A binder at this site on a bacterial Holliday junction resolvase had to cover leucine and valine side chains from helix and strand while also accommodating the acidic and basic residues beside them. The binder was an antibody Fv. Nothing was measured: the structures were computed, and every statement about binding was inferred from them.

Target sequence: MNKKAKGNRNEYKTMRLLESVGYECFRMAASKGAFDVIAVSPSDVLLIQVKSNRFPSSLEMETIKAFECPINARKLIHVWQDRKRLPVVKEV

Starting design: VH: QVQLQESGPGLVKPSETLSLTCTVSGFSITKNEWHWVRQAPGKGLEWLGVIRIGVYEFHNTPFTSRLTISVDTSKNQFSLKLSSVTAADTAVYYCARGDGHVILHWGQGTLVTVSS VL: EIVLTQSPDFQSVTPKEKVTITCRASQSVGSNLHWYQQKPDQSPKLLIKHASTLESGIPSRFSGSGSGTDFTLTINSLEAEDAATYYCQQTIRSPYTFGQGTKLEIK

Predicted starting complex, target first:
């Protein structure tokens, strides 16, 4: 499986996980922005960058931190590791 | 009915790591979210952090480098570790169940004293 | 960080009177403001969620109002068992800060 296909699969894993707990999820276009998934609930909005087997680089982190969003939006990283059922989750 | 019970050492020496476990019965920790809150003697409530397994995890800013929240789904437990403690970390520690960021049910609390 | 300032810090009240406690946020929290009651030597208990929604099992004499930065908890006919410390909490943004508390005592 190439890196692009693995990345796409892990984005869908994040979406299915969040949908299972009551979020409605949307994937960002592949060439866009600081985040891969937007998840919406009645109480909040999650902006999620999805990574495979690594944490974002310092440059990627600066892009995520600089992204302006409403006060009720929360910035997250999901890091999926091979053969793990749940991602490592980090707040930004 | 949901019950939460904090457990761990009541006395911790300065510079060591405070470690507490919350055992949850009557509800799966894979659902909802799980909070830690503390209260120093005679003081108000201080929110420490929250985990919603696989979804989000947030920590109170001054604790970012010292605080770890972990989970053990096979035991239906979640835990708090606070490293490099001082006397200022003496408090009653509560675990709690929440949903949508609202705390719905609190544990009984356990006093942890940081002293030589 | 969003600071919540409660008023008053302390109030001595007579049974059956109406009691009002305020919570002011340093920036808008929308309706993501919750009220907790803590009786002496007990864990806190949720009273009001999302500014005005009464939690199941809480007496109807308790009510909440407000949005944005200014919020009010009202006890419409105080009972002796309502002697406690009351806390507001915002959850619009981490960290989920609490107000400093309002202690109510019975005269």
């Amino acid at each position: 499986m190439n890196k692009k296909a693995k990345g796409n699969r892990n984005e869908y894993k994040t979406m299915r996980l969040l949908e299972s707990v009551g979020y409605e999820c949307f994937r960002m276009a592949a060439s866009k922005g600081a985040f891969d998934v937007i998840a919406v609930s009645p109480s909040d909005v999650l902006l999620i960058q999805v990574k495979s087997n690594r944490f974002p680089s310092s440059l990627e982190m600066e892009t995520i931190k600089a992204f302006e969003c409403p006060i009720n939006a929360r910035k997250l990283i999901h890091v999926w590791q091979d053969r793990k059922r749940l991602p490592v989750v980090k707040e930004v | 009915q949901v019950q939460l019970q904090e457990s761990g050492p009541g006395l911790v020496k300065p510079s060591e790591t405070l470690s507490l476990t919350c055992t949850v019965s009557g509800f799966s920790i894979t659902k909802n979210e799980w909070h830690w809150v503390r209260q120093a003697p005679g003081k108000g409530l201080e929110w420490l952090g929250v985990i919603r397994i696989g979804v989000y995890e947030f920590h109170n800013t001054p604790f970012t480098s010292r605080l770890t929240i972990s989970v053990d789904t096979s035991k239906n437990q979640f835990s708090l570790k606070l490293s490099s403690v001082t006397a200022a970390d003496t408090a009653v520690y509560y675990c709690a169940r929440g949903d949508g960021h609202v705390i719905l049910h609190w544990g009984q609390g356990t006093l942890v004293t940081v002293s030589s | 960080e969003i600071v919540l300032t409660q008023s008053p810090d302390f109030q001595s009240v007579t049974p059956k009177e109406k009691v009002t406690i305020t919570c002011r946020a340093s920036q808008s929290v929308g309706s993501n403001l919750h009220w907790y009651q803590q009786k002496p030597d007990q864990s806190p208990k949720l009273l009001i969620k999302h500014a005005s929604t009464l939690e199941s099992g809480i007496p109807s004499r308790f009510s909440g109002s407000g949005s944005g930065t200014d919020f009010t908890l009202t006890i419409n006919s105080l009972e002796a068992e309502d002697a406690a410390t009351y806390y507001c909490q915002q959850t619009i943004r981490s960290p989920y800060t609490f107000g400093q508390g309002t202690k109510l005592e019975i005269k």

Antibody residues carry the prefix HC (heavy chain) or LC (light chain), and residues without a prefix belong to the target. Numbering runs sequentially along each chain and follows no antibody scheme. In the starting model, CDR-H2 covered the hydrophobic patch, CDR-H3 and CDR-L3 converged on Arg74, and CDR-L3 also lay against Ile71. Each mutant was built on the best design so far and compared with it.

HC Phe58Leu came out far behind the starting design in the prediction. The phenylalanine in CDR-H2 had rested against Arg74, Leu76 and Glu91, whereas the mutant could not be placed reliably. Leucine kept the hydrophobicity but probably lacked the broad, flat face needed to span these residues.

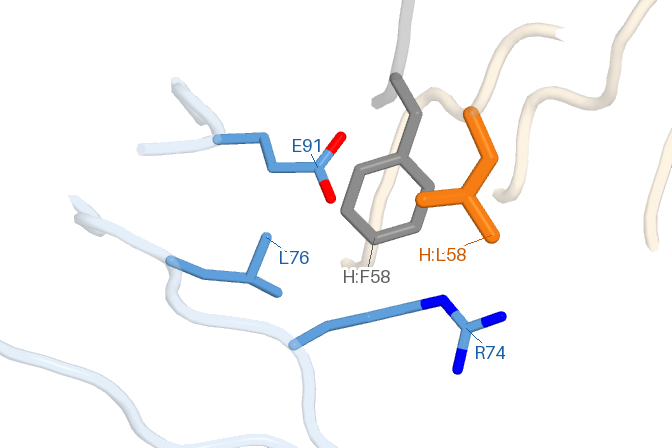
HC Phe58Leu beside Arg74, Leu76 and Glu91, with the old side chain gray, the new one orange and target residues blue. Only one of the repeated predictions is pictured each time, with dashes for its possible hydrogen bonds; the description keeps to bonds found in a majority of the models.

HC His101Glu with LC Arg93Tyr was expected to be a much weaker binder. The CDR-H3 histidine had hydrogen-bonded to Asp44 and Arg74, and the CDR-L3 arginine had leaned on Ile71. No dependable complex emerged. Repulsion between glutamate and Asp44 was plausible, although the two replacements were not separated.

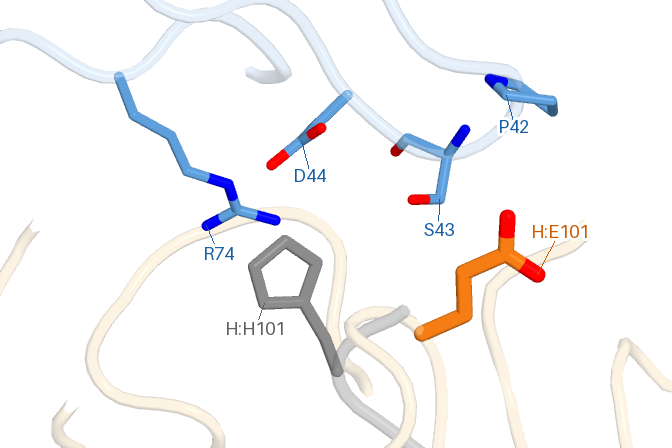
HC His101Glu, overlaid on the earlier pose, with Pro42, Ser43, Asp44 and Arg74.

LC Asn32Tyr came out behind in the prediction. The CDR-L1 asparagine had only grazed Ser43, and the binding mode became uncertain with tyrosine, perhaps because the ring needed more room than this edge offered.

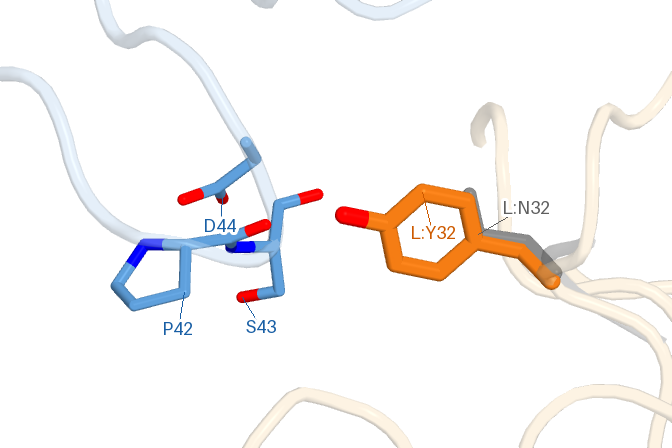
LC Asn32Tyr, overlaid on the earlier pose, near Pro42, Ser43 and Asp44.

With HC Phe58His, the antibody was expected to bind far more weakly. No well-defined arrangement succeeded the packing on Arg74, Leu76 and Glu91. Taken with the leucine result, this suggested that neither a smaller polar ring nor an aliphatic group could stand in for phenylalanine.

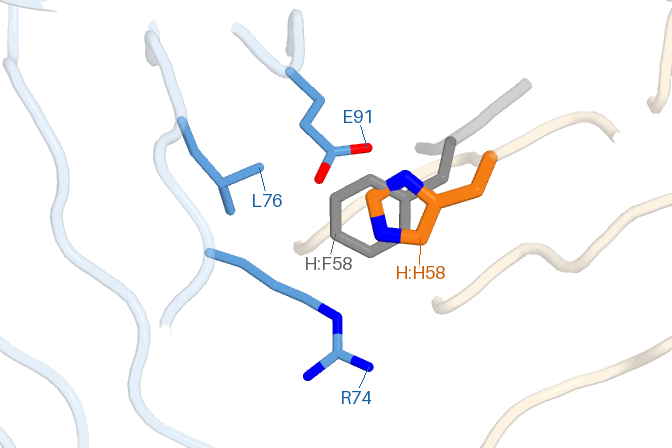
HC Phe58His with Arg74, Leu76 and Glu91.

HC Glu57Ile came out ahead in the prediction and became the best design so far. The CDR-H2 glutamate had scarcely reached Val89 and Glu91. Isoleucine settled against Val89, and nearby HC His59 gained backbone and side-chain hydrogen bonds to Glu91. Exchanging a negative charge near Glu91 for a nonpolar group probably let this segment lie closer to the target strand.

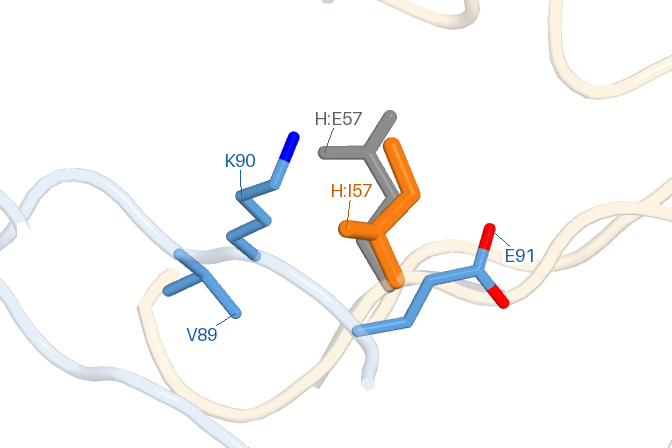
HC Glu57Ile alongside Val89, Lys90 and Glu91.

Combining HC Gly54Tyr and HC Ile57Trp put the mutant far behind in the prediction. The glycine had lain at the fringe of Leu17, His78, Leu86, Pro87 and Val89, and the isoleucine had covered Val89. Either large ring might have crowded CDR-H2, but the modelled complex was too uncertain to tell.

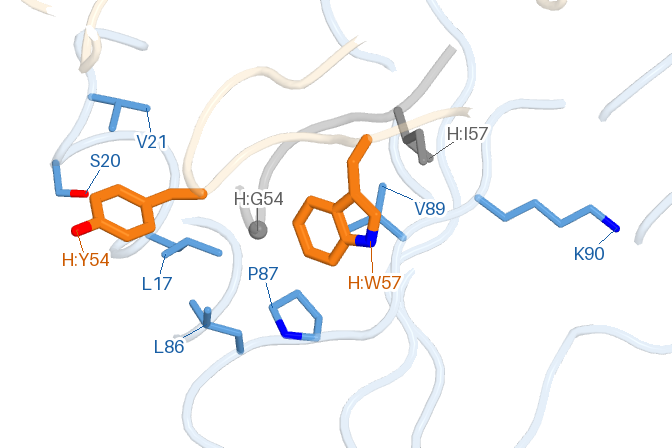
HC Gly54Tyr and HC Ile57Trp amid Leu17, Val21, Leu86, Pro87 and Val89.

HC Gly54Ile plus HC Phe58Asn was expected to be a far weaker binder. The pair added bulk at the glycine near Leu17 and removed the ring lying on Arg74 and Leu76, leaving no trustworthy pose. Given the earlier HC Phe58 mutants, loss of the ring alone might have sufficed.

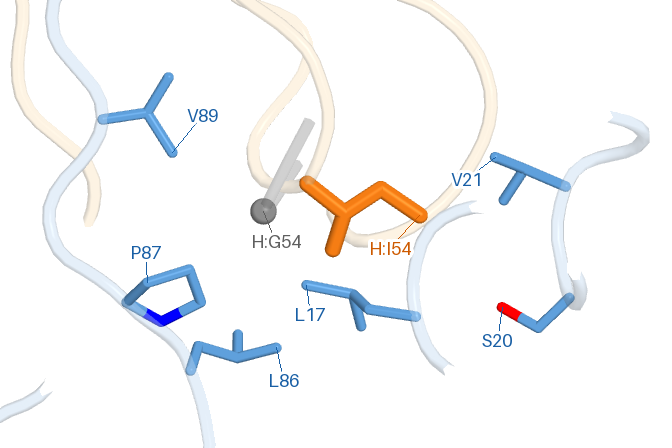
HC Gly54Ile near Leu17, Val21, Leu86, Pro87 and Val89.

The mutant carrying HC Gly54Ser and LC Arg93Leu fell far behind in the prediction. Serine only brushed Leu17, and leucine did not maintain the arginine's contact with Ile71. The antibody shifted: HC Arg52 lost its hydrogen bond to the Val21 backbone, HC Tyr56 left Leu46, and HC Phe58 left Leu76. Either replacement could have prompted the movement.

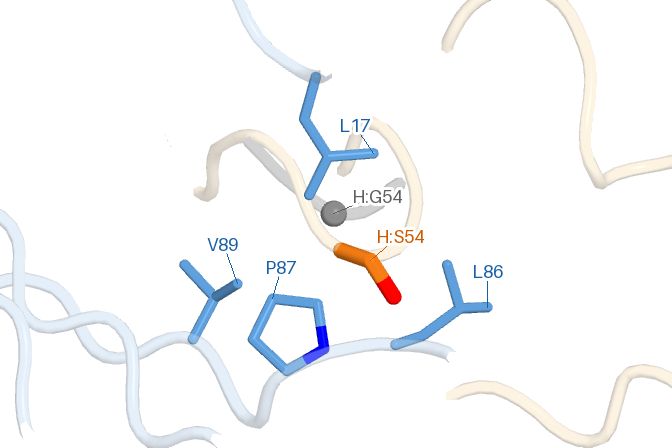
HC Gly54Ser with Leu17, Leu86, Pro87 and Val89.

For HC Arg52Ser with HC Phe58Asn, much weaker binding was expected. The arginine had lain against Val21 and hydrogen-bonded to its backbone and to Tyr23, while the phenylalanine had spanned Arg74, Leu76 and Glu91. Two short polar residues presumably buried too little surface, and no convincing complex was obtained.

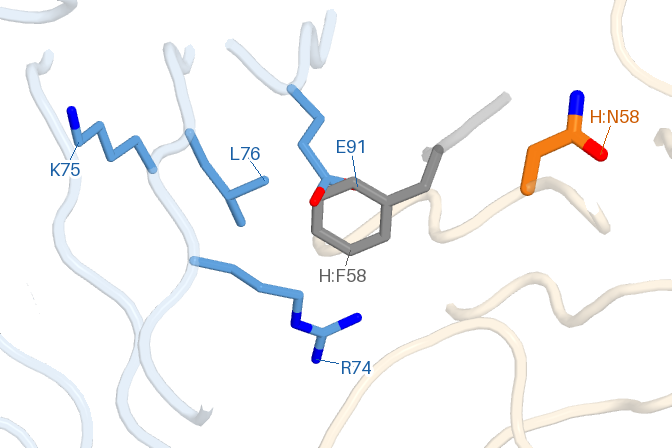
HC Phe58Asn beside Arg74, Lys75, Leu76 and Glu91.

HC Arg52Leu together with LC Ser28Trp was expected to be a stronger binder, and both replacements were carried forward. Leucine retained the packing on Val21 without the arginine's hydrogen bonds. In CDR-L1, tryptophan rested on Ile71, which serine had hardly reached. Nonpolar contact seemed to suit both spots, but neither replacement could be credited alone.

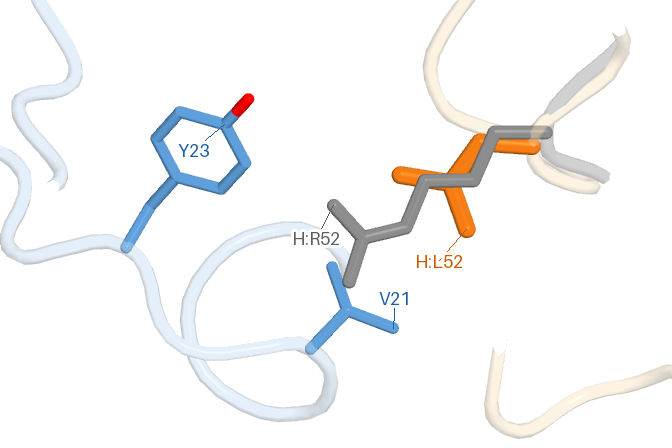
HC Arg52Leu next to Val21 and Tyr23.

HC Tyr56Arg with HC Gly100His came out far behind in the prediction. The tyrosine had covered Leu46 and Leu76, and the CDR-H3 glycine had skimmed Ser43. The mutant's placement was unresolved, possibly because of a charge among the leucines, extra bulk near Ser43, or both.

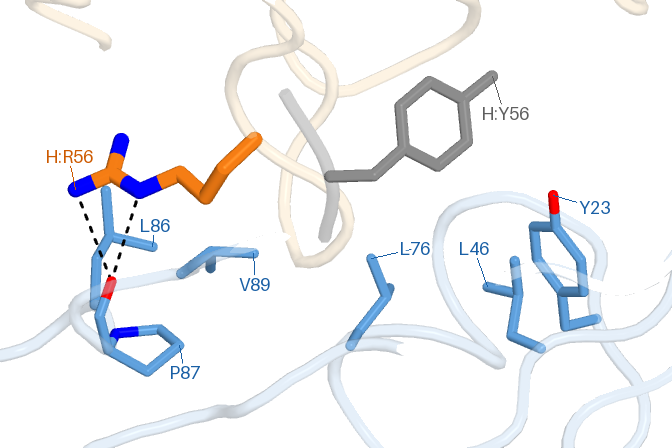
HC Tyr56Arg among Tyr23, Leu46, Leu76 and Val89.

HC Leu52Ile was expected to make a much weaker binder. Both isomers contacted Val21, but in the mutant HC Ile57 parted from Val89 and HC His59 lost its hydrogen bonds to Glu91. Branching closer to the backbone may have altered the set of CDR-H2, with consequences further along the chain.

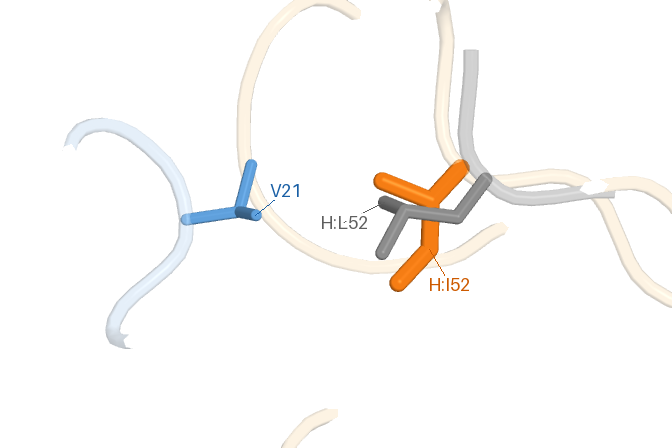
HC Leu52Ile beside Val21.

LC Ser94Arg left the antibody far behind in the prediction. The CDR-L3 serine had made only glancing contact with Arg74, and the mutant had no reliable orientation. A long, positive side chain probably crowded or repelled that target arginine.

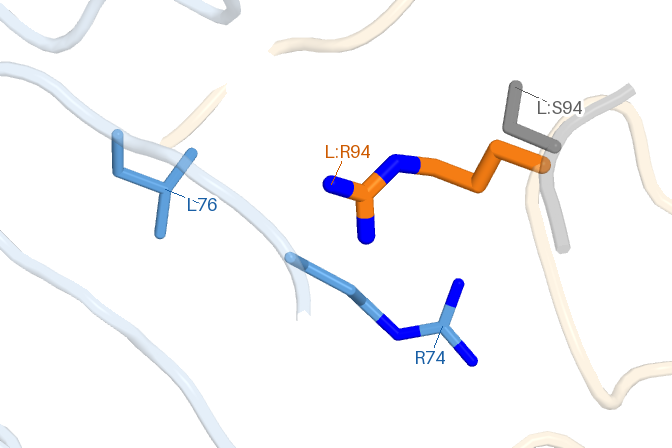
LC Ser94Arg, overlaid on the earlier pose, with Arg74 and Leu76.

HC Val55Ile with LC Thr91Ser came out about level in the prediction and was not retained. Isoleucine extended the valine's packing from Leu18 to Leu17 and Val21, and the two positions kept their backbone hydrogen bonds to His78 and Arg74, respectively. However, HC Leu52 ceased to pack against Val21, as did LC Tyr96 against Arg74, which may have offset the gain.

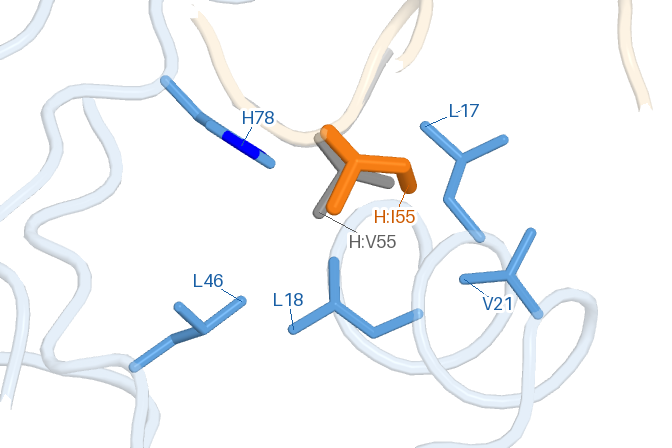
HC Val55Ile with Leu17, Leu18, Val21, Leu46 and His78.

The LC Ile92His mutant was expected to be a far weaker binder. Isoleucine had fitted against Ile71 and Asn72 while its backbone hydrogen-bonded to Arg74. With histidine the complex was poorly defined, suggesting that a polar ring matched this surface less well than an aliphatic group.

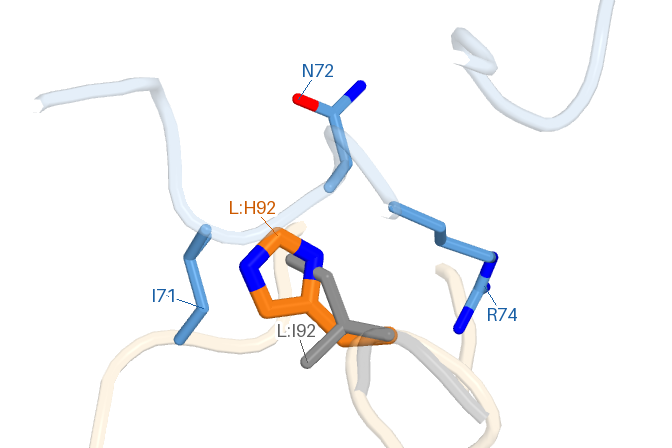
LC Ile92His, overlaid on the earlier pose, near Ile71, Asn72 and Arg74.

HC Val55Trp dropped far behind in the prediction. Valine had sat on Leu18 with its backbone bonded to His78, and the mutant found no credible seat. Since isoleucine had been accommodated here, the indole was probably too large.

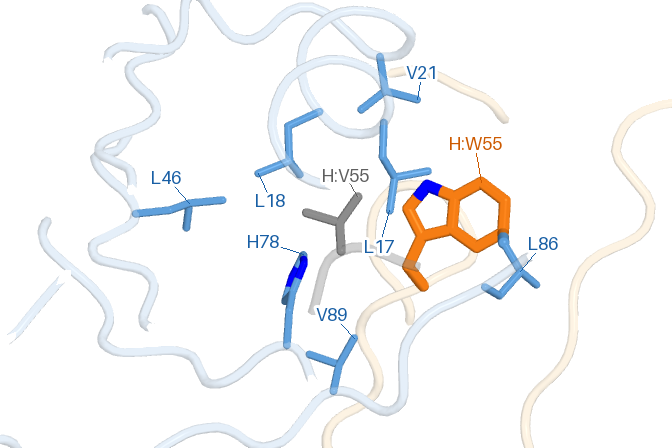
HC Val55Trp amid Leu17, Leu18, Val21, Leu46 and His78.

HC Ile53Pro came out ahead in the prediction and was kept. Both residues made only marginal contact with Leu86, so direct contacts did not explain the result. HC Val55 did gain packing on Leu17, and proline may have held CDR-H2 in a shape that favored it.

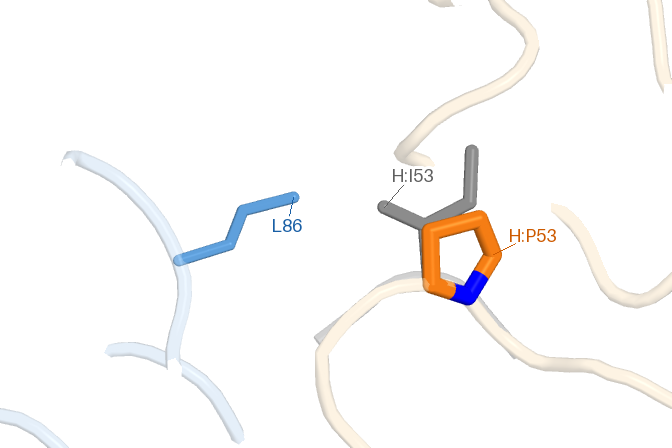
HC Ile53Pro near Leu86.

The best design overall combined HC Arg52Leu, HC Ile53Pro, HC Glu57Ile and LC Ser28Trp. It was expected to be a much stronger binder than the starting design, and its interface was modelled with confidence.

Final design: VH: QVQLQESGPGLVKPSETLSLTCTVSGFSITKNEWHWVRQAPGKGLEWLGVILPGVYIFHNTPFTSRLTISVDTSKNQFSLKLSSVTAADTAVYYCARGDGHVILHWGQGTLVTVSS VL: EIVLTQSPDFQSVTPKEKVTITCRASQWVGSNLHWYQQKPDQSPKLLIKHASTLESGIPSRFSGSGSGTDFTLTINSLEAEDAATYYCQQTIRSPYTFGQGTKLEIK

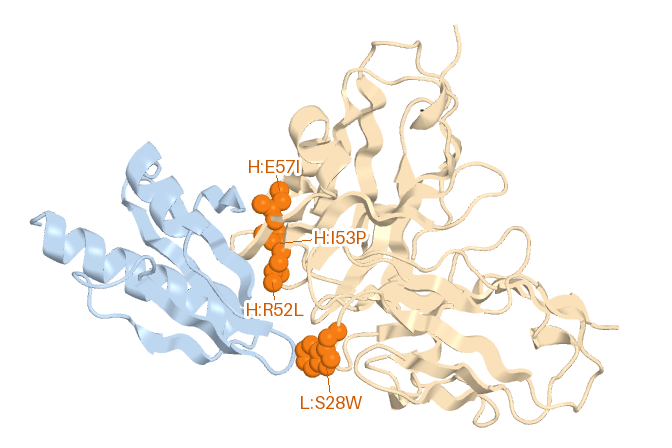
The whole final complex, with the target pale blue, the antibody pale orange and side chains that differ from the start as orange spheres.

The predictions favored a closely fitted, largely hydrophobic CDR-H2: HC Leu52 on Val21, HC Val55 on Leu17 and Leu18, and HC Ile57 on Val89, with HC Pro53 probably shaping the loop. They also favored the rings of HC Tyr56 over Leu46 and Leu76 and of HC Phe58 across Arg74, Leu76 and Glu91, while LC Trp28, LC Ile92 and LC Arg93 gathered around Ile71. The target's polar residues were met by hydrogen bonds: His78 from the HC Gly54 and HC Val55 backbones, Glu91 from HC His59, Asp44 and Arg74 from HC His101, and Arg74 also from LC Tyr96 and the CDR-L3 backbone.

Single replacements argued against smaller residues at HC 58, isoleucine at HC 52, large rings at HC 55 or LC 32, histidine at LC 92, and like charges beside Glu91 or Arg74. Less certainly, because they were changed only in pairs, the predictions favored leaving HC Gly54, HC Tyr56, HC Gly100, HC His101 and LC Arg93 as they were.